Binding a carrier domain with an antibody Fv

The target was a carrier domain-containing protein from Campylobacterales, possibly a single domain of it. The site covered a helix and its neighboring loops, a surface rich in acidic side chains.

Target sequence: MKINLLKKEEKMETKIIKIASELFESNITIESKIGDVENWDSLGQINLFMAIESDLGLSFDPDDVIANDTIKKIIELIDRNKL

Starting heavy and light variable domains: VH: EVKLHQSGAELVNPGASVKISCKAPGYDFKRQPVEWVKQRPGHGLEWIGEINPKKGKTNYNEKFKDKATFTADTSSNTAYMQLSSLTSDDSAVYYCAKNIPKYWGQGTTVTVSS VL: DIELTQSPSSMYASLGERVTITCKASQDIGDILNWFQQKPGKSPKTLIYHDDILEDGVPSRFSGSGSGQDYSLIISSLEFEDMGIYYCLQFYKKGQTFGGGTKLELK

Modelled complex:
């Protein structure tokens, strides 16, 4: 008999890295930034934020999409917008 | 399925250089980085670094940045790794890999004679 | 650099036995860890990525678990074809590193 267990909550950094790795089909690290892989260009940046919005139920200002061009910055942006 | 084909085994003198090739299918070559991995007998696997083929951007493991040089030729869908100033510590099997290393080349054995 | 310490370095196990191979990181790597199998004379084969996602075509007897600094590869019921060397790899930071490997031999 299988017990339905609530899935353990992942850290935000893990979620963001997994989303980016799946989107770009590449190794994305905590230190990765726009341009580190070919698919992470200007369009890829937009697609990354859209995937994050969809997966995490968030909403970002367009200026934040442009300004936060590293994995670390994206995580910091998300953390700053929580109380 | 992506198949990666590497150049053949090399027997080289100390102090020389060697250039290893890794050919990928054309439809896949520019999609993701080509990664390079070293395996010495009994020493496991070491990540050397990667190259993004379209623009040639490289990322090196700091340990190898003075040893290895990556290039890519999109017209032939081939990535290259040059190893310089060879010593016995460079004797190893070298692999190329792609796609969160899902696809691996068959390996290239480099033997540095003493 | 992030160091990965695998345990044991080698082991013997019987067919049908449950096998656990561990990988301890020198810092929290956020579950950003892959497992590979390498058979003699062959290229490595990816088994698990991001700690617990099984690669397509890999038997369900393989699983991964762990968090923070402590990760395990589990083979629920060892089969003859599972003989080989198992490696963990972190790619949490640039300068990805492999564990030292665990050689798995059948009794």
């Amino acid at each position: 008999m299988k017990i339905n267990l609530l899935k353990k909550e992942e850290k935000m950094e893990t979620k963001i890295i997994k989303i980016a790795s799946e989107l770009f089909e590449s190794n994305i690290t905590i230190e990765s930034k726009i341009g580190d892989v070919e698919n992470w260009d200007s369009l890829g940046q937009i697609n990354l934020f859209m995937a994050i919005e969809s997966d995490l139920g968030l909403s970002f200002d367009p200026d934040d999409v442009i300004a936060n061009d590293t994995i670390k910055k994206i995580i910091e942006l998300i953390d700053r917008n929580k109380l | 399925e992506v198949k990666l084909h590497q150049s053949g085994a090399e027997l080289v003198n100390p102090g020389a250089s060697v250039k290893i090739s890794c050919k990928a299918p054309g439809y896949d070559f520019k999609r993701q980085p080509v990664e390079w991995v070293k395996q010495r007998p009994g020493h496991g696997l070491e990540w050397i670094g990667e190259i993004n083929p379209k623009k040639g951007k490289t990322n090196y493991n700091e340990k190898f940045k003075d040893k290895a040089t990556f290039t890519a030729d999109t017209s032939s869908n081939t990535a290259y790794m040059q190893l310089s100033s060879l010593t016995s510590d460079d004797s190893a099997v070298y692999y190329c890999a792609k796609n969160i290393p899902k696809y691996w080349g068959q390996g290239t054995t480099v033997t540095v004679s003493s | 650099d992030i160091e990965l310490t695998q345990s044991p370095s080698s082991m013997y196990a019987s067919l049908g036995e449950r096998v656990t191979i561990t990988c301890k990181a020198s810092q929290d790597i956020g579950d950003i860890l892959n497992w590979f199998q390498q058979k003699p004379g062959k290229s490595p084969k990816t088994l698990i990525y991001h700690d617990d996602i099984l690669e397509d075509g890999v038997p369900s007897r393989f699983s991964g678990s762990g968090s923070g600094q402590d990760y395990s590869l589990i083979i629920s019921s060892l089969e003859f074809e599972d003989m080989g060397i198992y490696y963990c790899l972190q790619f949490y930071k640039k300068g990805q590193t492999f564990g030292g490997g665990t050689k798995l031999e059948l009794k």

Every structure and binding outcome here was computed, and none was measured. Numbering runs sequentially along each chain, and antibody residues are labeled heavy or light.

At the start, the light chain lay along the helix, with light Y92 against target E13, I17 and I30. The heavy chain faced the following loop, where heavy R31, K54 and K57 formed salt bridges with target E25, E38 and D36, respectively.

Trial 1 made heavy Q32->S and light G30->S, and the prediction was improved binding. Light S30 kept glycine's backbone hydrogen bond to target T14 and added packing and a hydrogen bond with target E13. That may have outweighed the hydrogen bond to target E25 lost with heavy Q32. This variant became the current lead.

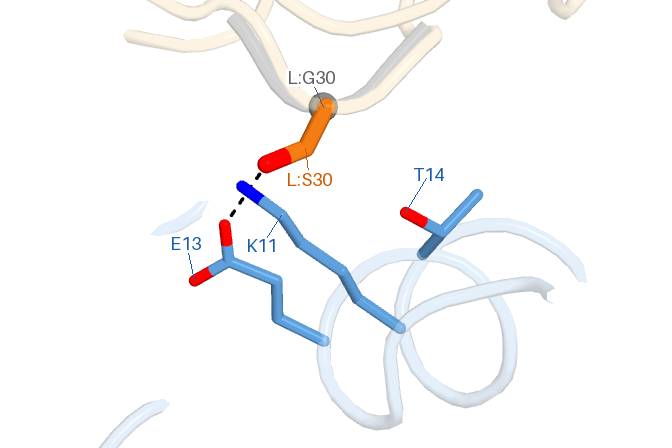
Light G30->S near target K11, E13 and T14, with the old side chain gray, the new one orange and target residues blue. These views use one predicted model apiece and draw its polar contacts as dashes; some don't hold up in repeat predictions, and the text doesn't count them.

In trial 2, the computed verdict on heavy I100->M with light F91->E was greatly reduced binding. Heavy I100 had rested on target S21, E25 and S26, and light F91 on target N27. The variant could not be placed reliably, so repulsion between the new glutamate and the acidic site was only a possible explanation.

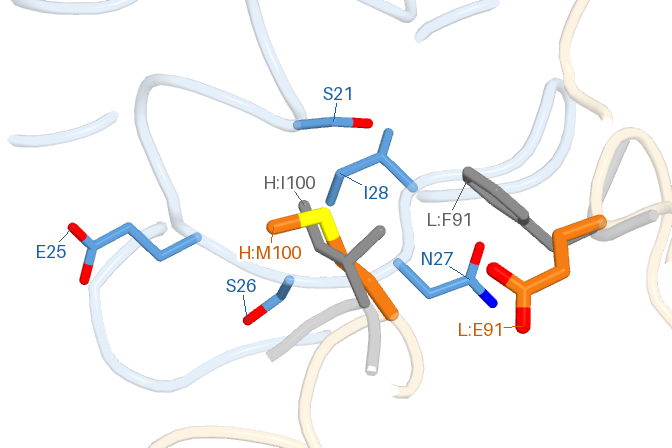
Heavy I100->M and light F91->E with target S21, E25, S26 and N27.

With heavy P33->Y and light I32->L in trial 3, the antibody was predicted to bind much less tightly. The tyrosine reached target D36 as well as V37, while the leucine kept target I17 but lost T14. These small changes hardly explained the drop, though proline may have helped shape its loop.

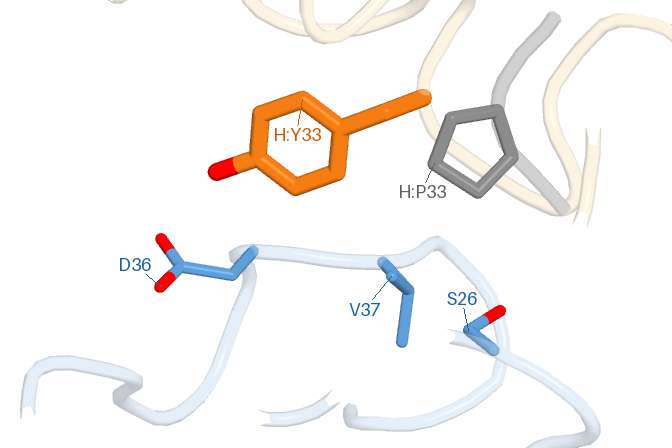
Heavy P33->Y beside target S26, D36 and V37.

In trial 4's variant, heavy I100->M with light I32->V, modelled recognition of the target improved. The methionine traded packing on target E25 for packing and a backbone hydrogen bond at target N27, perhaps because a flexible, unbranched side chain fitted this loop better. The smaller valine lost target T14 but still covered I17. Both mutations joined the current lead.

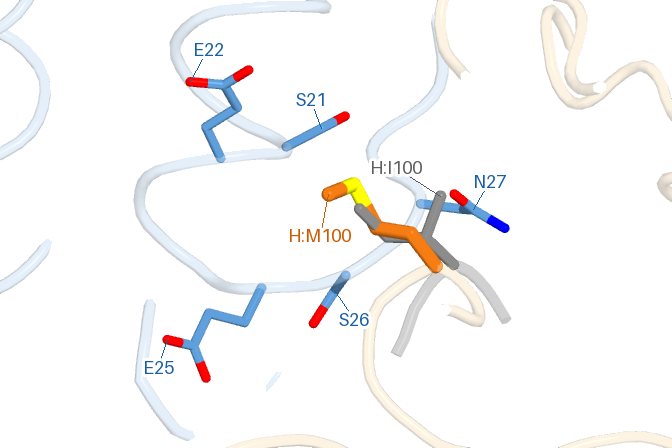
Heavy I100->M among target S21, E25, S26 and N27.

Trial 5 paired heavy P33->G with light K94->T, and the prediction was impaired binding. Glycine gave up proline's packing on target V37. Threonine added a hydrogen bond to target E31 but surrendered lysine's packing there and its salt bridge to target D36. Either mutation could have been responsible.

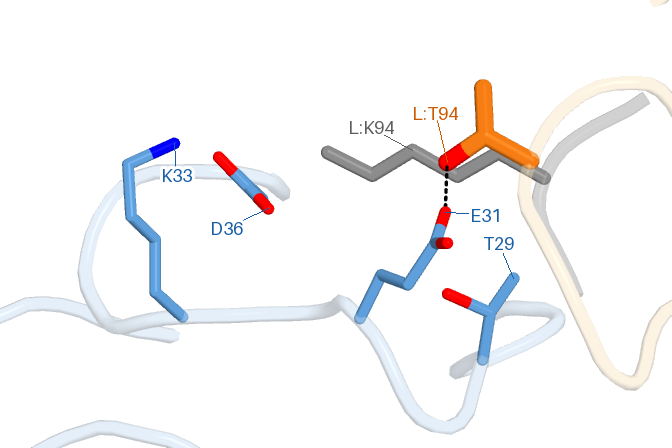
Light K94->T near target E31, K33 and D36.

For heavy K55->S and light S30->G in trial 6, the computed verdict was sharply reduced binding. The heavy mutation lost a backbone hydrogen bond to target E38, and the light one undid the hydrogen bond and packing at target E13. This agreed with trial 1 in suggesting a useful light S30, though neither trial isolated it.

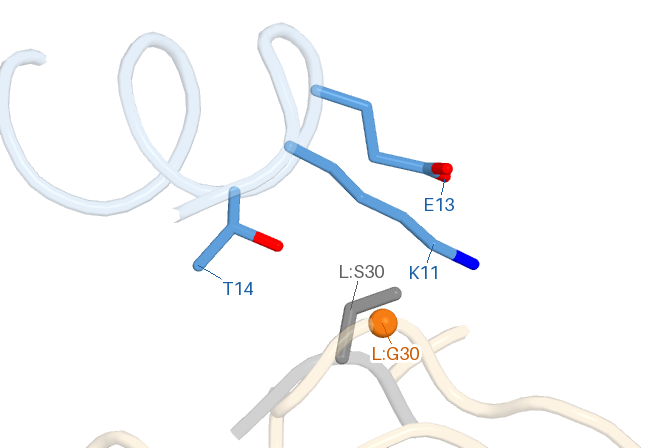
Light S30->G beside target K11, E13 and T14.

With heavy N99->K and light D31->T in trial 7, the antibody was expected to bind less tightly. The lysine gained a salt bridge to target E25, and the threonine removed a negative charge near target E10. Both looked electrostatically attractive, but packing on target T14 faded and heavy K54 lost a hydrogen bond to target N39, which may have cost more.

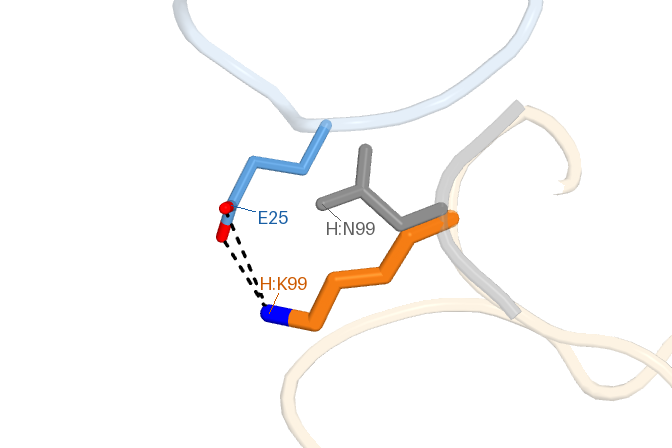
Heavy N99->K with target E25.

In trial 8's variant, light D31->E with light F91->G, predicted recognition surpassed that of the current lead. The glutamate, like the aspartate, lay on target T14 near E10. Glycine replaced the ring's packing on target N27 with a backbone hydrogen bond, while heavy M100 lost its own contacts with that residue. Removing the ring may have let the main chain approach. Both mutations were carried forward.

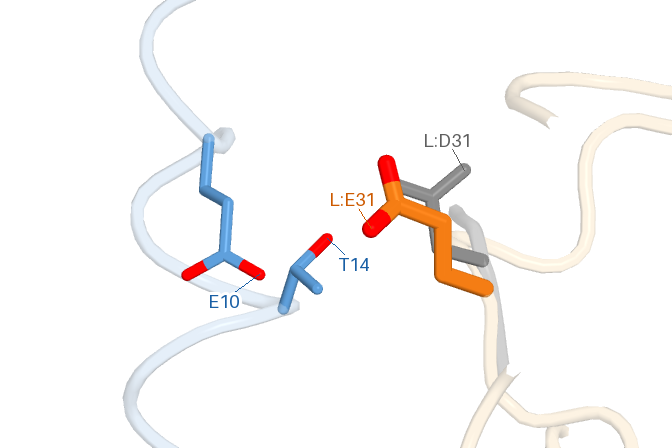
Light D31->E near target E10 and T14.

Trial 9 introduced light D52->E and light G91->R, and the prediction was severely impaired binding. The longer acid came near target E10, a like charge. Arginine packed and hydrogen-bonded with target N27, but glycine's backbone bond disappeared, as did light Q96's packing on that residue, suggesting crowding.

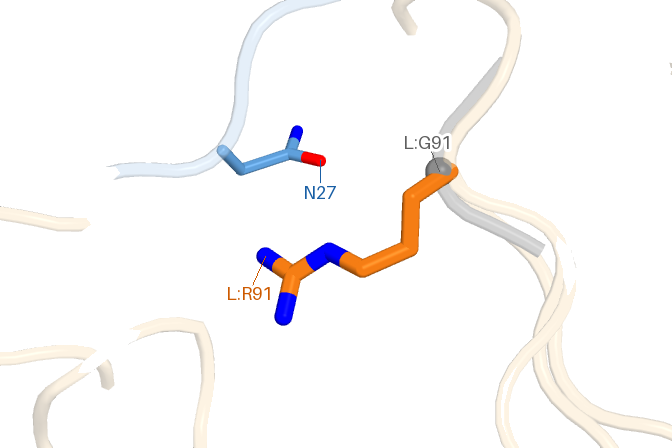
Light G91->R beside target N27.

In trial 10, the computed verdict on light I53->Y with light K93->N was much weaker binding. Tyrosine lost isoleucine's contact with target K18, and asparagine lost lysine's packing on target I30 and E31. Lysine's long hydrocarbon stem is a useful packing surface, which may have mattered in both places. A new salt bridge from light D52 to target K18 apparently did not compensate.

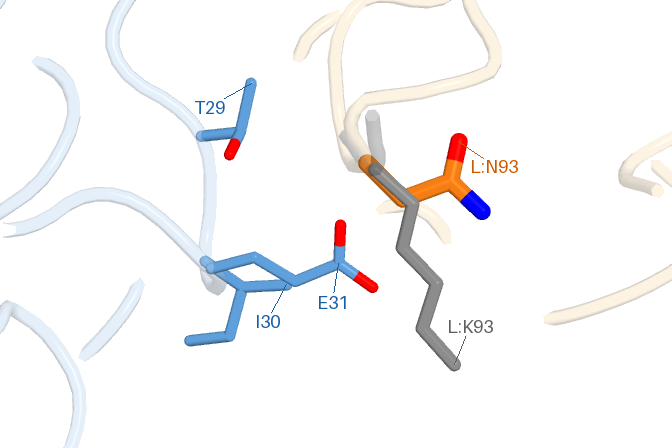
Light K93->N near target T29, I30 and E31.

With heavy N52->Q and light G95->P in trial 11, the antibody was predicted to bind about as tightly. Glutamine preserved the amide's hydrogen bonds to the backbone of target D36 and E38 and added packing on V37. Light position 95 made no lasting contact in either form. Neither mutation was kept.

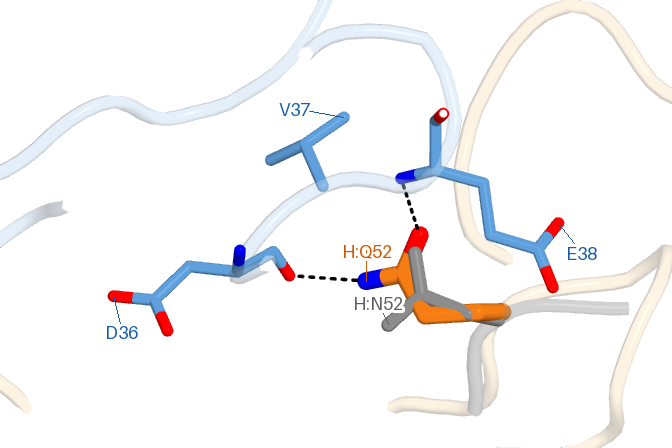
Heavy N52->Q beside target D36, V37 and E38.

In trial 12's variant, heavy R31->K with heavy N52->Q, modelled recognition roughly equaled that of the current lead, which stayed in place. Glutamine behaved as before. Lysine retained arginine's backbone hydrogen bond to target N39, a kind of contact that need not depend on the side chain.

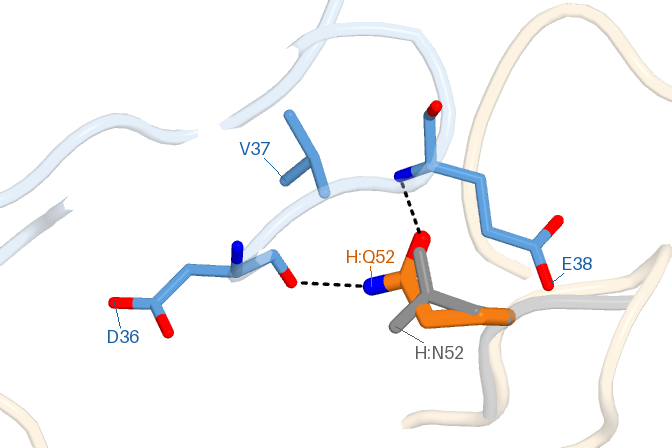
Heavy N52->Q with target D36, V37 and E38.

Trial 13 combined light V32->I and light K94->T, and the prediction was essentially unaltered binding. Isoleucine still covered target I17, and threonine added a hydrogen bond to target E31. This cast suspicion on heavy P33->G in trial 5, although light K94 had since lost its salt bridge and so had less to give up. The pair was not kept.

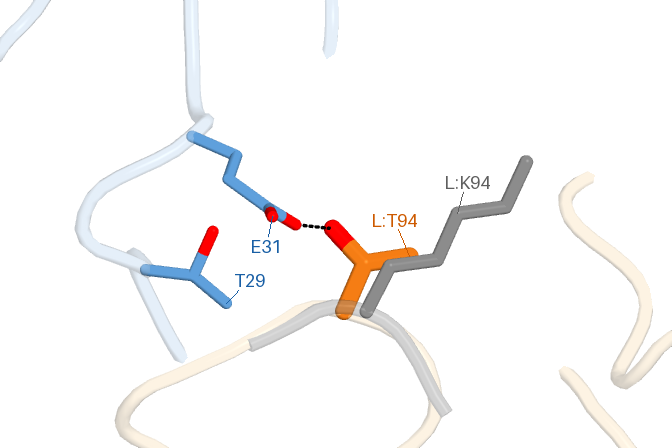
Light K94->T near target T29 and E31.

For light S30->R and light G91->E in trial 14, the computed verdict was greatly reduced binding. The serine had hydrogen-bonded to target K11, E13 and T14, and the glycine to target N27. No dependable arrangement emerged to explain the loss, as had also happened with light E91 in trial 2.

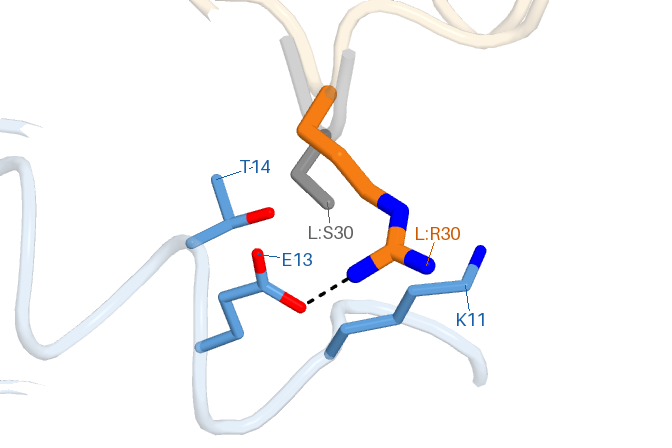
Light S30->R with target K11, E13 and T14.

With heavy P33->Q and heavy K55->Y in trial 15, the antibody was expected to bind far less tightly. Glutamine gained a hydrogen bond to the backbone of target D36, while tyrosine lost lysine's backbone bond to target E38. Proline had only grazed the target in the current lead, so any benefit from it probably lay in loop shape.

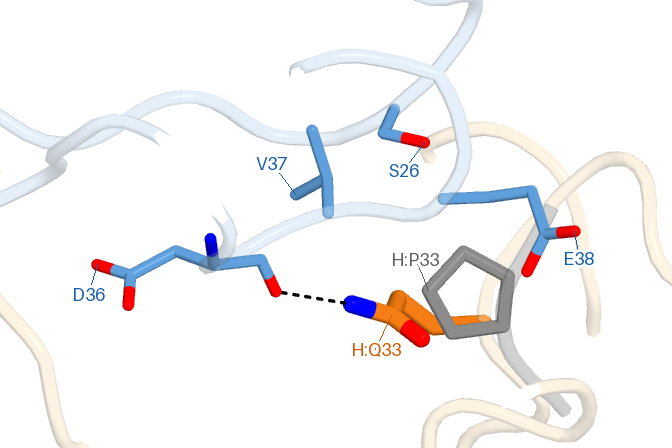
Heavy P33->Q among target S26, D36, V37 and E38.

In trial 16's variant, heavy N99->A with light K94->R, predicted recognition about matched that of the current lead. Alanine largely withdrew from target E25, while arginine formed salt bridges with target E31 and D36 but approached the positive target K33. Gains and losses may have cancelled, or neither position mattered much. The current lead stood.

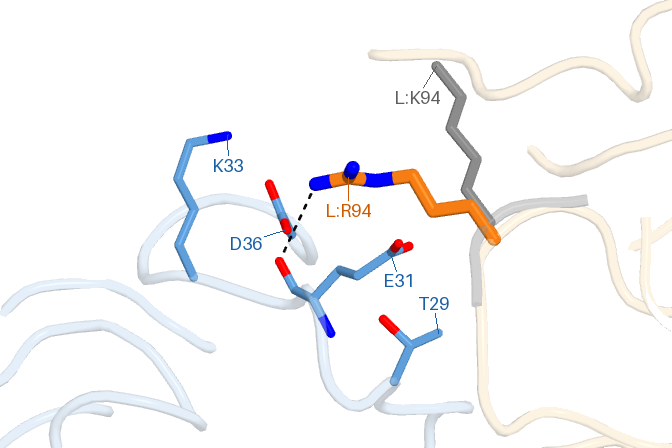
Light K94->R near target E31, K33 and D36.

Trial 17 made heavy M100->E and light V32->I, and the prediction was impaired binding. Glutamate kept methionine's contact with target S26 but lost S21, while isoleucine stayed on target I17. Since light V32->I had been tolerated in trial 13, the acid was the likelier cause.

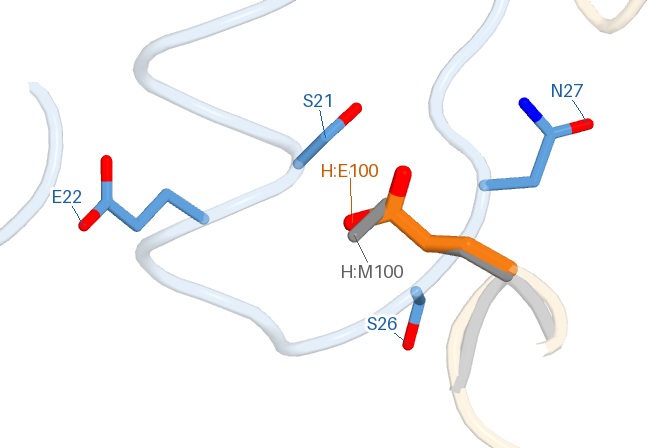
Heavy M100->E beside target S21, E22, S26 and N27.

The best design overall came from trial 8 and was predicted to bind far better than the start, with a confidently modelled interface. It carried heavy Q32->S and I100->M, and light G30->S, D31->E, I32->V and F91->G.

Final sequences: VH: EVKLHQSGAELVNPGASVKISCKAPGYDFKRSPVEWVKQRPGHGLEWIGEINPKKGKTNYNEKFKDKATFTADTSSNTAYMQLSSLTSDDSAVYYCAKNMPKYWGQGTTVTVSS VL: DIELTQSPSSMYASLGERVTITCKASQDISEVLNWFQQKPGKSPKTLIYHDDILEDGVPSRFSGSGSGQDYSLIISSLEFEDMGIYYCLQGYKKGQTFGGGTKLELK

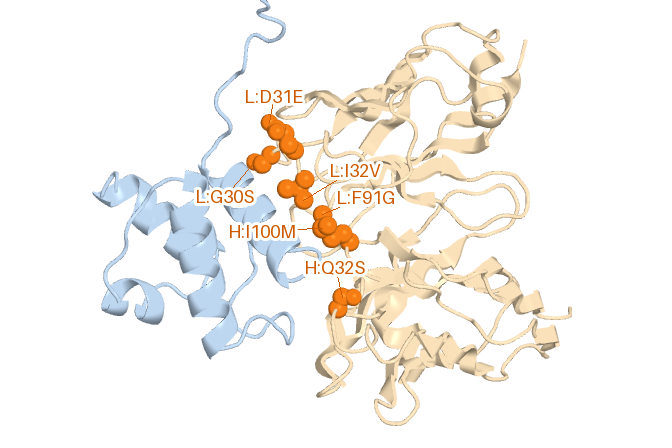
The final complex, with the target pale blue, the antibody pale orange and side chains that differ from the start as orange spheres.

Because mutations came in pairs, the preferences at single positions remained inferences. Along the helix, the predictions favored a small hydrogen-bonding serine at light 30 for target E13, valine or isoleucine at light 32 for target I17, and isoleucine at light 53 against target K18. Light Y92, never varied, and light K93 linked this patch to target I30. In the middle of the site, they favored glycine at light 91, offering its backbone to target N27, and an uncharged, flexible methionine at heavy 100. Around target D36 and E38, they favored designs with an amide at heavy 52 and the lysines at heavy 54, 55 and 57 intact, though only heavy K55 of those three was tested.

The predictions went against variants that put a charge at light 91, placed an acid at heavy 100, or replaced heavy P33, heavy K55 or light S30. Acidic as the site was, extra salt bridges did not ensure better predicted binding, and the favored designs seemed to rely more on close packing and backbone hydrogen bonds.